# Side-chain edits in a minibinder against spore protein SP21

An aspartate, its charge set between a threonine and an isoleucine, marks one β-strand of spore protein SP21 from Desulfovibrionaceae. This protein was the target for a 63-residue minibinder. All structures and effects on binding described here were inferred by computation, and none was observed experimentally.

Target sequence: MSEVAKKEAVKELSRFRPATDILEREDGFHIFMDMPGVSREDMAIDLEEDELTVTGRSDQCPLPGEKFVEAQFGACEYVRSISISDIVDRERIKASLENGVLELFLPKVEKVQPKRITIQAQ

Starting binder sequence: PIVKELDPSNFPFLHASLPSKKDRYIRFEGDKEIRYRYYFNEDGEIVKIEEYVNGELRAEYVQ

Computed backbone of the complex, before any changes:
Amino acid sequence: MSEVAKKEAVKELSRFRPATDILEREDGFHIFMDMPGVSREDMAIDLEEDELTVTGRSDQCPLPGEKFVEAQFGACEYVRSISISDIVDRERIKASLENGVLELFLPKVEKVQPKRITIQAQ
Amino acid sequence: PIVKELDPSNFPFLHASLPSKKDRYIRFEGDKEIRYRYYFNEDGEIVKIEEYVNGELRAEYVQ
Repeated sequence: MSEVAKKEAVKELSRFRPATDILEREDGFHIFMDMPGVSREDMAIDLEEDELTVTGRSDQCPLPGEKFVEAQFGACEYVRSISISDIVDRERIKASLENGVLELFLPKVEKVQPKRITIQAQ
Repeated sequence: PIVKELDPSNFPFLHASLPSKKDRYIRFEGDKEIRYRYYFNEDGEIVKIEEYVNGELRAEYVQ
């Protein structure tokens, strides 16, 4: 990142809450977030203290103009936090981003039969 | 609550397949939490959808 990026970071970015759909099924939760203009390099997904936080930076956000003339387009940050149920298997969370839509799959812990541990030589 | 005609084309199955009887669907738009409850007949067809906004029933969509 250049020194120019540091100057831009001095100003606070507009923050948007992405439109979010959550579908709970028997196998887990499917979450969809609309974040147009966000690429994988500019997106972060963090899980901390049972809270999943998604952030994504975009340069294609409508920003408020001074009046009714037209919206300005510029940098913004999408931010959304979701509380994670303890029935979610945090080790198997999956994420994909396509066409500005983040899909998260939060599988529920499975009820499994006891499994025999296999002793391996190596 | 507002009572409207059920029109499947107007409901958000955004990026998921159609819900089954045990599915729950929540949508967040701005500061609103929108929950949908689906009711099915014996043939598996949706006959009623209830729409709750921030925990209050806002609309019912019926056949």

A script chose the edits, all of them in the binder. Each mutant was made from and compared with the baseline, meaning the best design up to that point.

## The binder's second strand and its flanks

The first mutant carried isoleucine in place of Leu14, phenylalanine in place of Tyr25, proline in place of Arg27 and leucine in place of Phe28, and the modelled interface deteriorated. Neither it nor the starting design could be placed reliably on the target, so no contacts explained the result. Position 14 lay in the helix and the others in the second strand, which proline may have distorted.

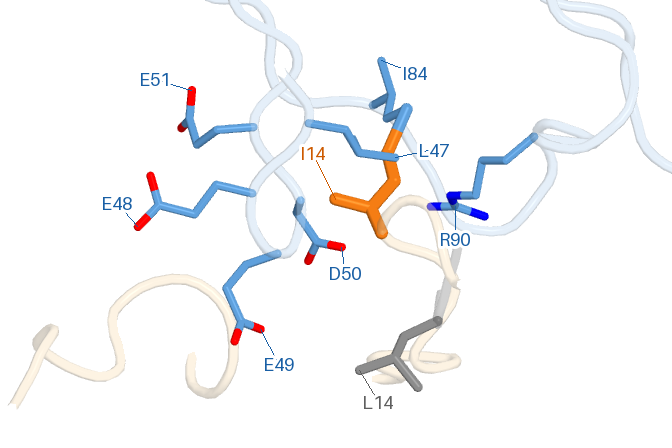
Isoleucine (orange) in place of binder Leu14 (gray), with target residues including Leu47, Glu49, Ile84 and Arg90 in blue. In every panel, a dashed line is a polar contact in that particular model; only those that persist from model to model count as bonds in the text.

With lysine in place of Phe28, the modelled interface deteriorated. A flexible, charged side chain replaced an aromatic ring on the second strand, but the binder's position remained uncertain and no particular contact could be blamed.

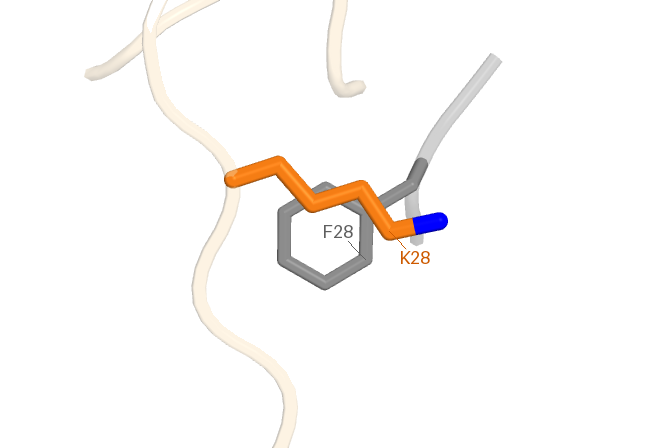
Lysine in place of binder Phe28, with no target residue near enough to be drawn.

Isoleucine in place of Arg27 made the modelled interface deteriorate. Branched side chains such as isoleucine generally suit strands, yet this one brought no dependable binding geometry. The starting design remained the baseline.

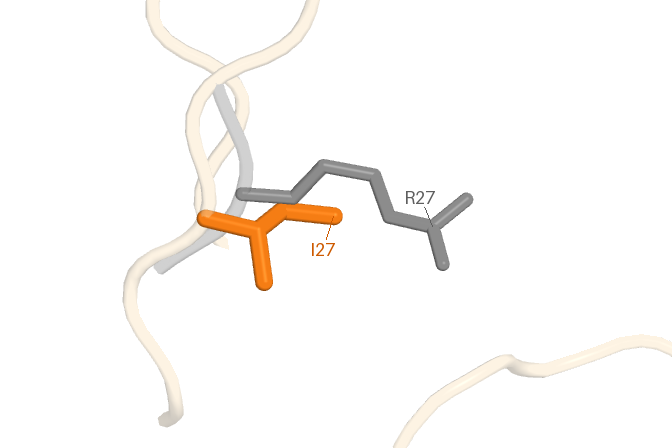
Isoleucine in place of binder Arg27, with no target residue in range.

Proline in place of Asp23, phenylalanine in place of Tyr25 and valine in place of Arg27 were introduced together, and the modelled interface deteriorated. These edits stripped polar groups from the second strand and the loop before it. With the docking still unresolved, their separate effects could not be read.

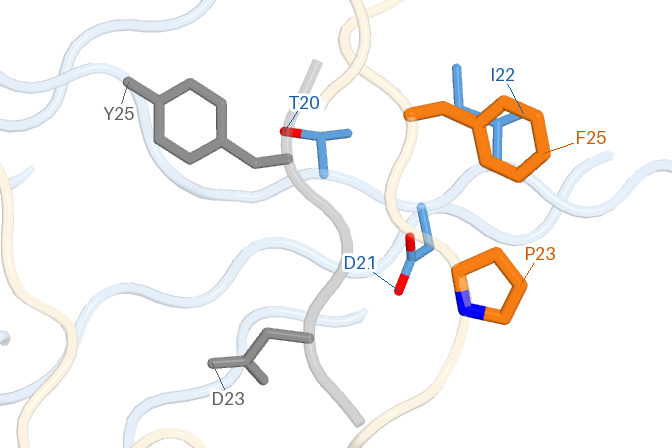
Phenylalanine in place of binder Tyr25 and proline in place of Asp23, beside target Thr20, Asp21 and Ile22.

With tyrosine in place of Phe28, the modelled interface improved. The binder now took a well-defined position, in which the backbone of Tyr28 hydrogen-bonded to that of target Thr20, as in paired β-strands. The residue also rested against target Thr20, Ile22 and Arg80.

Tyrosine may suit this partly polar patch because it offers a ring to the isoleucine while its hydroxyl tolerates water and nearby charge. The backbone bond did not itself explain the gain, since phenylalanine could also form it. This mutant became the baseline.

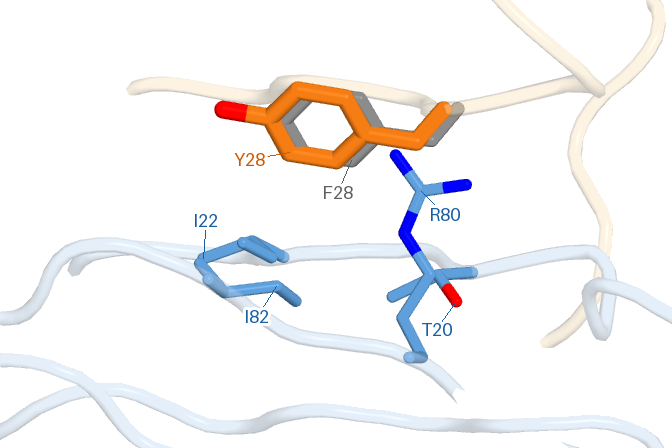
Tyrosine in place of binder Phe28, with target Thr20, Ile22, Arg80 and Ile82.

Glutamate in place of Asp23 caused the modelled interface to deteriorate. The aspartate, in the loop leading into the second strand, had lain against target Arg25, whereas the mutant had no reliable placement. Because the charge was unchanged, side-chain length or the loop's preferred shape probably mattered.

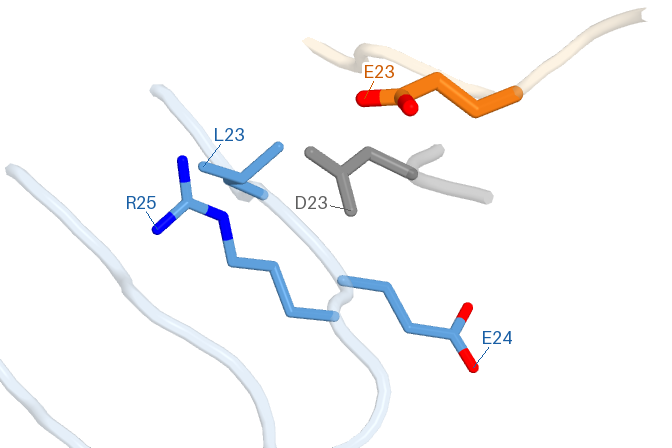
Glutamate in place of binder Asp23, near target Leu23, Glu24 and Arg25.

The next mutant combined phenylalanine in place of Leu14, glycine in place of Ala16, methionine in place of Arg27 and glutamate in place of Tyr28. The modelled interface deteriorated sharply, and the binder's position became uncertain. The two helix residues had made no lasting contact, but Arg27 had formed a salt bridge with target Asp21, and Tyr28 had covered target Thr20, Ile22 and Arg80. Losing that charge and ring was a plausible cause, although glycine could also have loosened the helix.

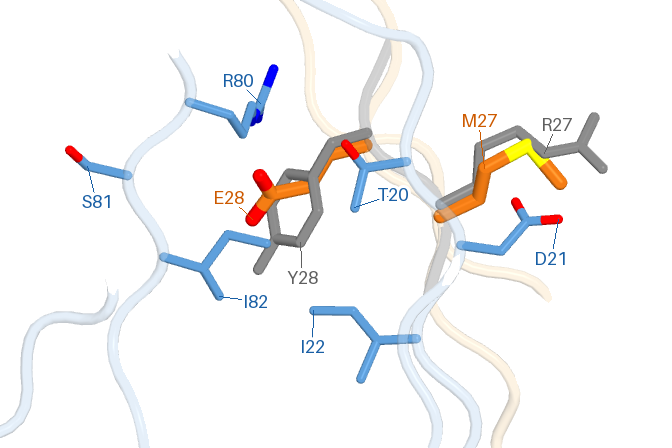
Glutamate in place of binder Tyr28 and methionine in place of Arg27, with target residues including Thr20, Asp21, Ile22 and Arg80.

## The helix, loops and strands around the pairing

A mutant with valine in place of Phe13, proline in place of Leu18, glycine in place of Lys22 and glutamate in place of Arg37 improved the modelled interface. In the helix, Phe13 had grazed target Asp21, while valine made no persistent contact. In the loop, Pro18 newly brushed target Arg25, and Gly22 kept the lysine's faint contact with target Glu24 but not that with Glu26. Position 37, on the third strand, stayed out of the interface.

Such marginal contacts suggested an indirect effect, perhaps on loop shape, that could not be assigned to one edit. All four were carried forward.

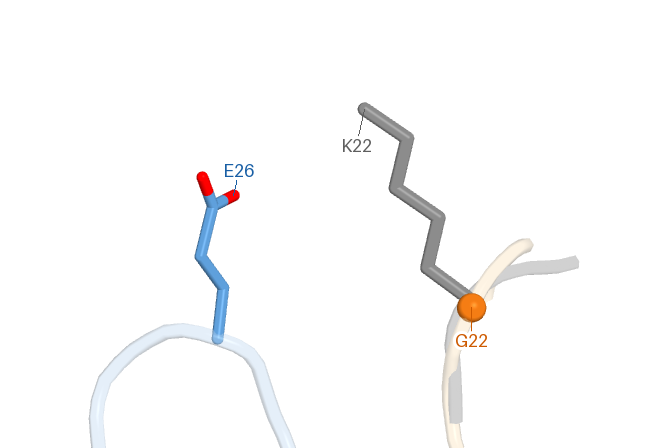
Glycine in place of binder Lys22, with target Glu26.

Asparagine in place of Leu14, tryptophan in place of Asp23, tyrosine in place of Arg27 and asparagine in place of Tyr28 together made the modelled interface deteriorate severely. In the new baseline, Leu14 had met target Asp21 through packing and a backbone hydrogen bond, and Asp23 had lain against target Leu23 while forming a salt bridge with target Arg25. The mutant removed that pairing, the bridge from Arg27 to target Asp21 and the Tyr28 ring all at once, and no dependable complex remained.

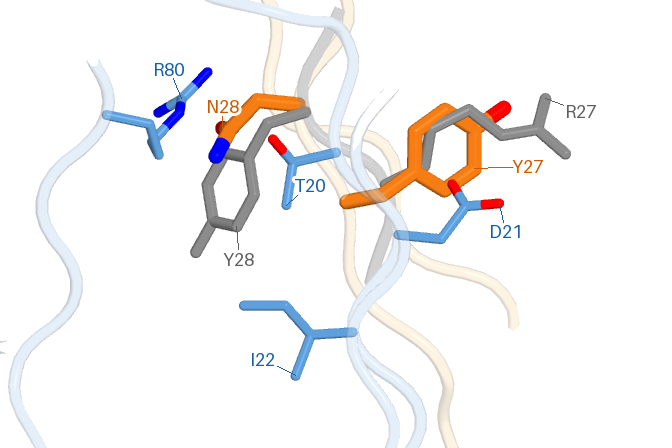
Asparagine in place of binder Tyr28 and tyrosine in place of Arg27, with target Thr20, Asp21, Ile22 and Arg80.

Phenylalanine in place of Tyr39 improved the modelled interface. Neither residue at this third-strand position made sustained contact with the target. Elsewhere, binder His15 gained a hydrogen bond to target Asp21, and binder Ala16 settled against target Phe32. Removing the hydroxyl may have altered how the helix sat on the binder's own sheet. The edit was retained.

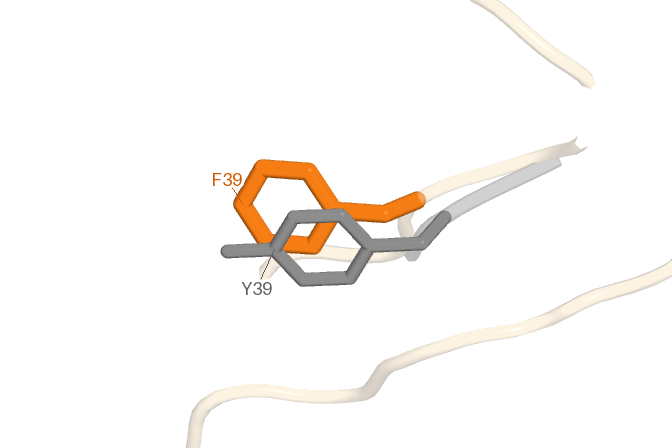
Phenylalanine in place of binder Tyr39, with no target residue close enough to show.

With asparagine in place of Gln63, the modelled interface deteriorated. The binder's last residue did not engage the target in either form. The hydrogen bond from binder His15 to target Asp21 disappeared, but the contacts did not reveal how a shorter terminal side chain would cause that.

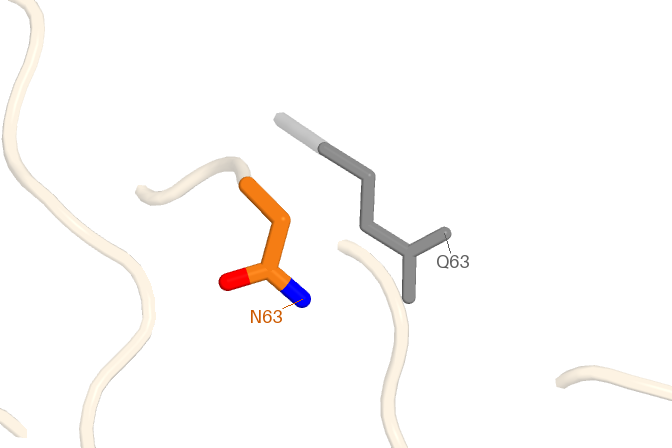
Asparagine in place of binder Gln63, with no target residue nearby.

Isoleucine in place of Ala16, glutamate in place of Ile26 and proline in place of Arg27 came next. The modelled interface deteriorated greatly, leaving no trustworthy placement. Ala16 had fitted against target Phe32, Ile26 had paired backbones with target Ile22, and Arg27 had lain along target Asp21 in a salt bridge. Proline lacks both the charge and the amide hydrogen that a regular strand uses. Crowding at position 16 or the new charge at 26 may also have contributed.

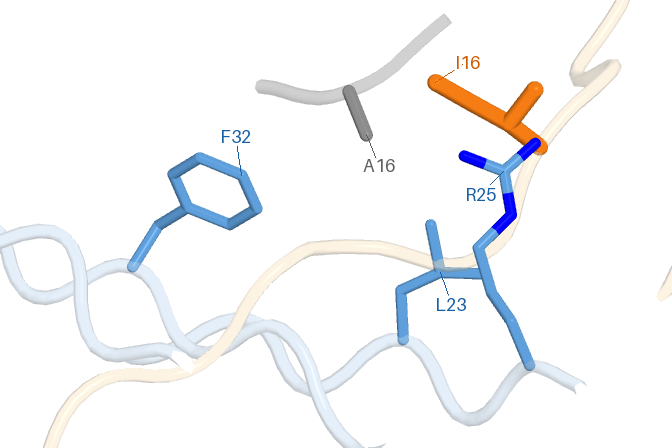
Isoleucine in place of binder Ala16, with target Leu23, Arg25 and Phe32.

When asparagine in place of Ser17, valine in place of Ile26 and aspartate in place of Asn41 were combined, the modelled interface improved. Valine, branched and strand-favoring like isoleucine, preserved the backbone bond to target Ile22. Positions 17, in the loop, and 41, in the third strand, had no stable target contact before or after. Binder His15 came to rest on target Val101 and gave up its hydrogen bond to target Asp21, so that bond appeared dispensable. All three edits entered the baseline, with the source of the gain unresolved.

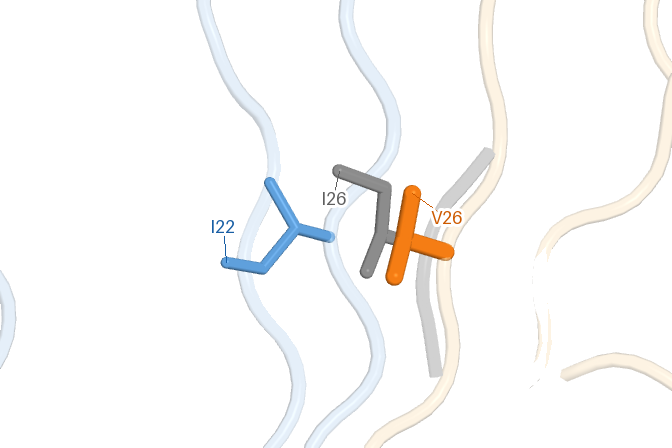
Valine in place of binder Ile26, beside target Ile22.

Leucine in place of Pro8 improved the modelled interface. This loop position had no regular contact with the target in either design, but contacts around the helix shifted. Binder Val13 now lay against target Asp21 and Phe32, and binder Asn17 reached target Leu23. Binder His15 lost its packing against target Asp21 and Phe32 and its hydrogen bond to Asp34. Releasing the proline's backbone constraint may have let the helix reseat, and the mutant became the baseline.

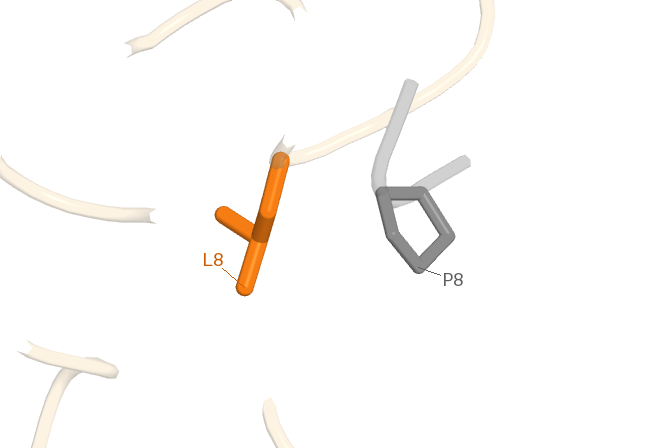
Leucine in place of binder Pro8, with no target residue within drawing range.

## Side chains along the target's strand

Alanine in place of Val13, arginine in place of Tyr25, tyrosine in place of Glu29 and glutamate in place of Asp31 made the modelled interface deteriorate markedly. The binder no longer docked in a defined way. Val13 had contacted target Asp21 and Phe32, and Tyr25 had both leaned on and hydrogen-bonded to the same aspartate. Asp31, in the loop after the second strand, had formed a salt bridge with target Arg17, while Glu29 had no consistent partner. Disturbed packing around target Asp21 was one likely contributor, though no edit was tested alone.

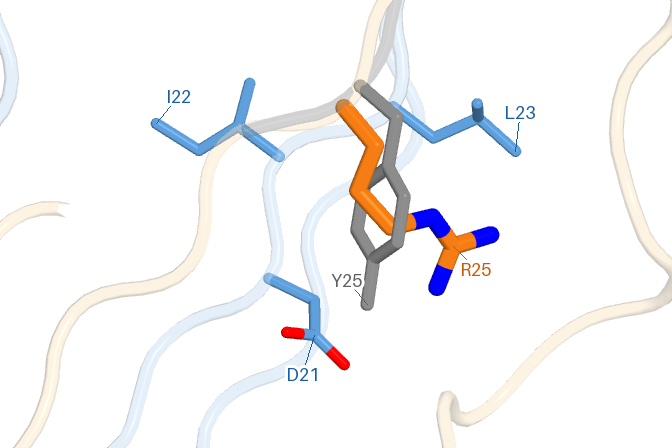
Arginine in place of binder Tyr25, with target Asp21, Ile22 and Leu23.

With tyrosine in place of Asp23, the modelled interface deteriorated steeply and the docking became unreliable. The aspartate had nestled against target Leu23 and Arg25, forming a salt bridge with the latter that a bulky neutral ring could not reproduce. Together with the earlier glutamate mutant, this suggested that the position needed a side chain both short and acidic.

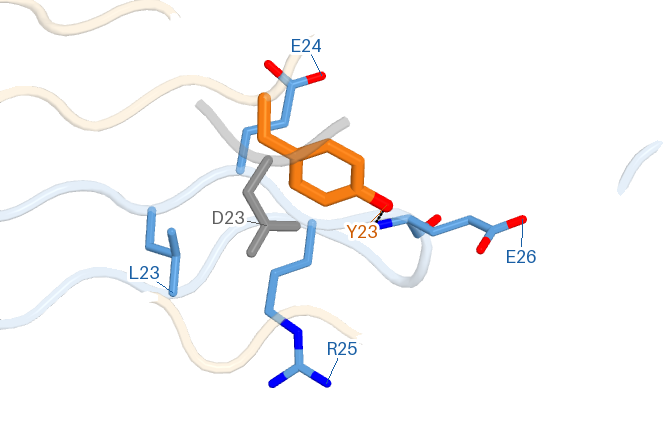
Tyrosine in place of binder Asp23, with target Leu23, Glu24, Arg25 and Glu26.

Phenylalanine in place of Tyr38 left the modelled interface essentially unchanged. This third-strand residue lost a glancing contact with target Leu23, which binder Tyr25 now rested against. The hydroxyl appeared to matter little, and the baseline kept its tyrosine.

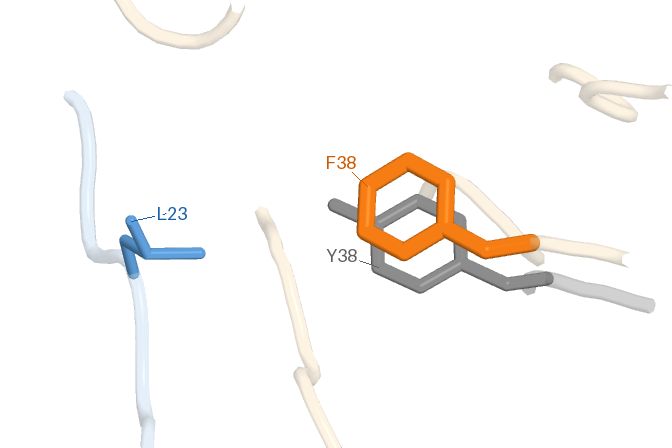
Phenylalanine in place of binder Tyr38, near target Leu23.

Tyrosine in place of Arg27, this time alone, caused a large deterioration of the modelled interface. The arginine had lain against target Asp21 and paired with its charge, and without it the binder could not be positioned with confidence. Tyrosine can pack and donate a hydrogen bond, so the missing property was probably the arginine's positive charge or flexible reach.

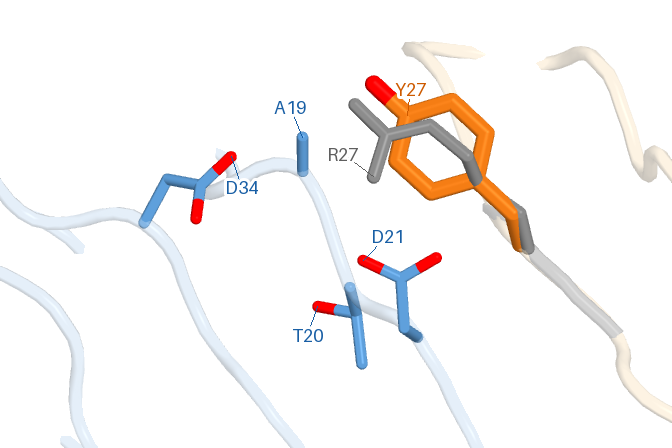
Tyrosine in place of binder Arg27, with target Ala19, Thr20, Asp21 and Asp34.

In a mutant with aspartate in place of Asn17, tryptophan in place of Arg24, methionine in place of Arg27 and tryptophan in place of Tyr28, the modelled interface deteriorated heavily. No well-defined complex remained. Asn17 had touched target Leu23, and Arg24 had packed and paired backbones with target Glu24. Tyr28 had paired with target Thr20 while resting on target Ile22 and Arg80. Methionine could not maintain the salt bridge to target Asp21, but the two bulky rings or the new aspartate might equally have interfered.

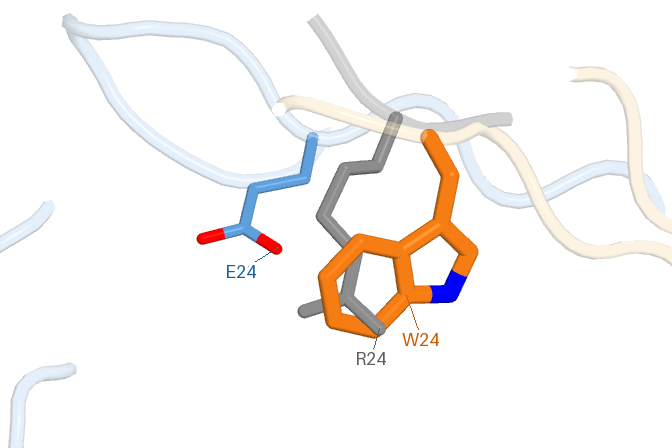
Tryptophan in place of binder Arg24, beside target Glu24.

## The assembled interface

The best design overall was the baseline established by leucine in place of Pro8, and its modelled interface was greatly improved over the start and confidently predicted. It differed from the starting binder by carrying Leu8, Val13, Asn17, Pro18, Gly22, Val26, Tyr28, Glu37, Phe39 and Asp41.

Final binder sequence: PIVKELDLSNFPVLHANPPSKGDRYVRYEGDKEIRYEYFFDEDGEIVKIEEYVNGELRAEYVQ

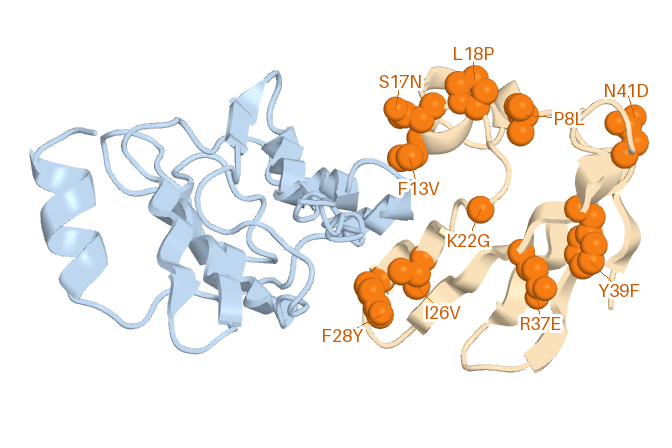
The whole final complex, with the target in pale blue, the binder in pale orange and side chains that differ from the start as orange spheres.

The predictions favored a binder that laid a strand alongside the target's, pairing the backbones of binder positions 24, 26 and 28 with target Glu24, Ile22 and Thr20, respectively. Either valine or isoleucine supported the pairing at position 26. Tyrosine was the preferred residue at 28, against target Ile22 and Arg80, where it outperformed even phenylalanine.

Around that strand, the predictions favored complementary charges: arginine at binder position 27 for target Asp21 and a short aspartate at 23 for target Arg25, both supported by single edits. A hydrogen-bonding tyrosine at 25 for target Asp21 and an aspartate at 31 for target Arg17 also featured, though neither was tested alone. Binder Val13 supplied a compact hydrophobic contact with target Phe32, Asn17 lay against target Leu23, and Pro18 made a backbone hydrogen bond to target Arg25. Binder Leu8 and Phe39 appeared to help indirectly, perhaps by seating the helix.

The predictions argued against lengthening or enlarging binder Asp23, replacing Arg27 with a neutral residue, or giving up Tyr28. On the weaker evidence of combined edits, they also disfavored proline within the pairing strand.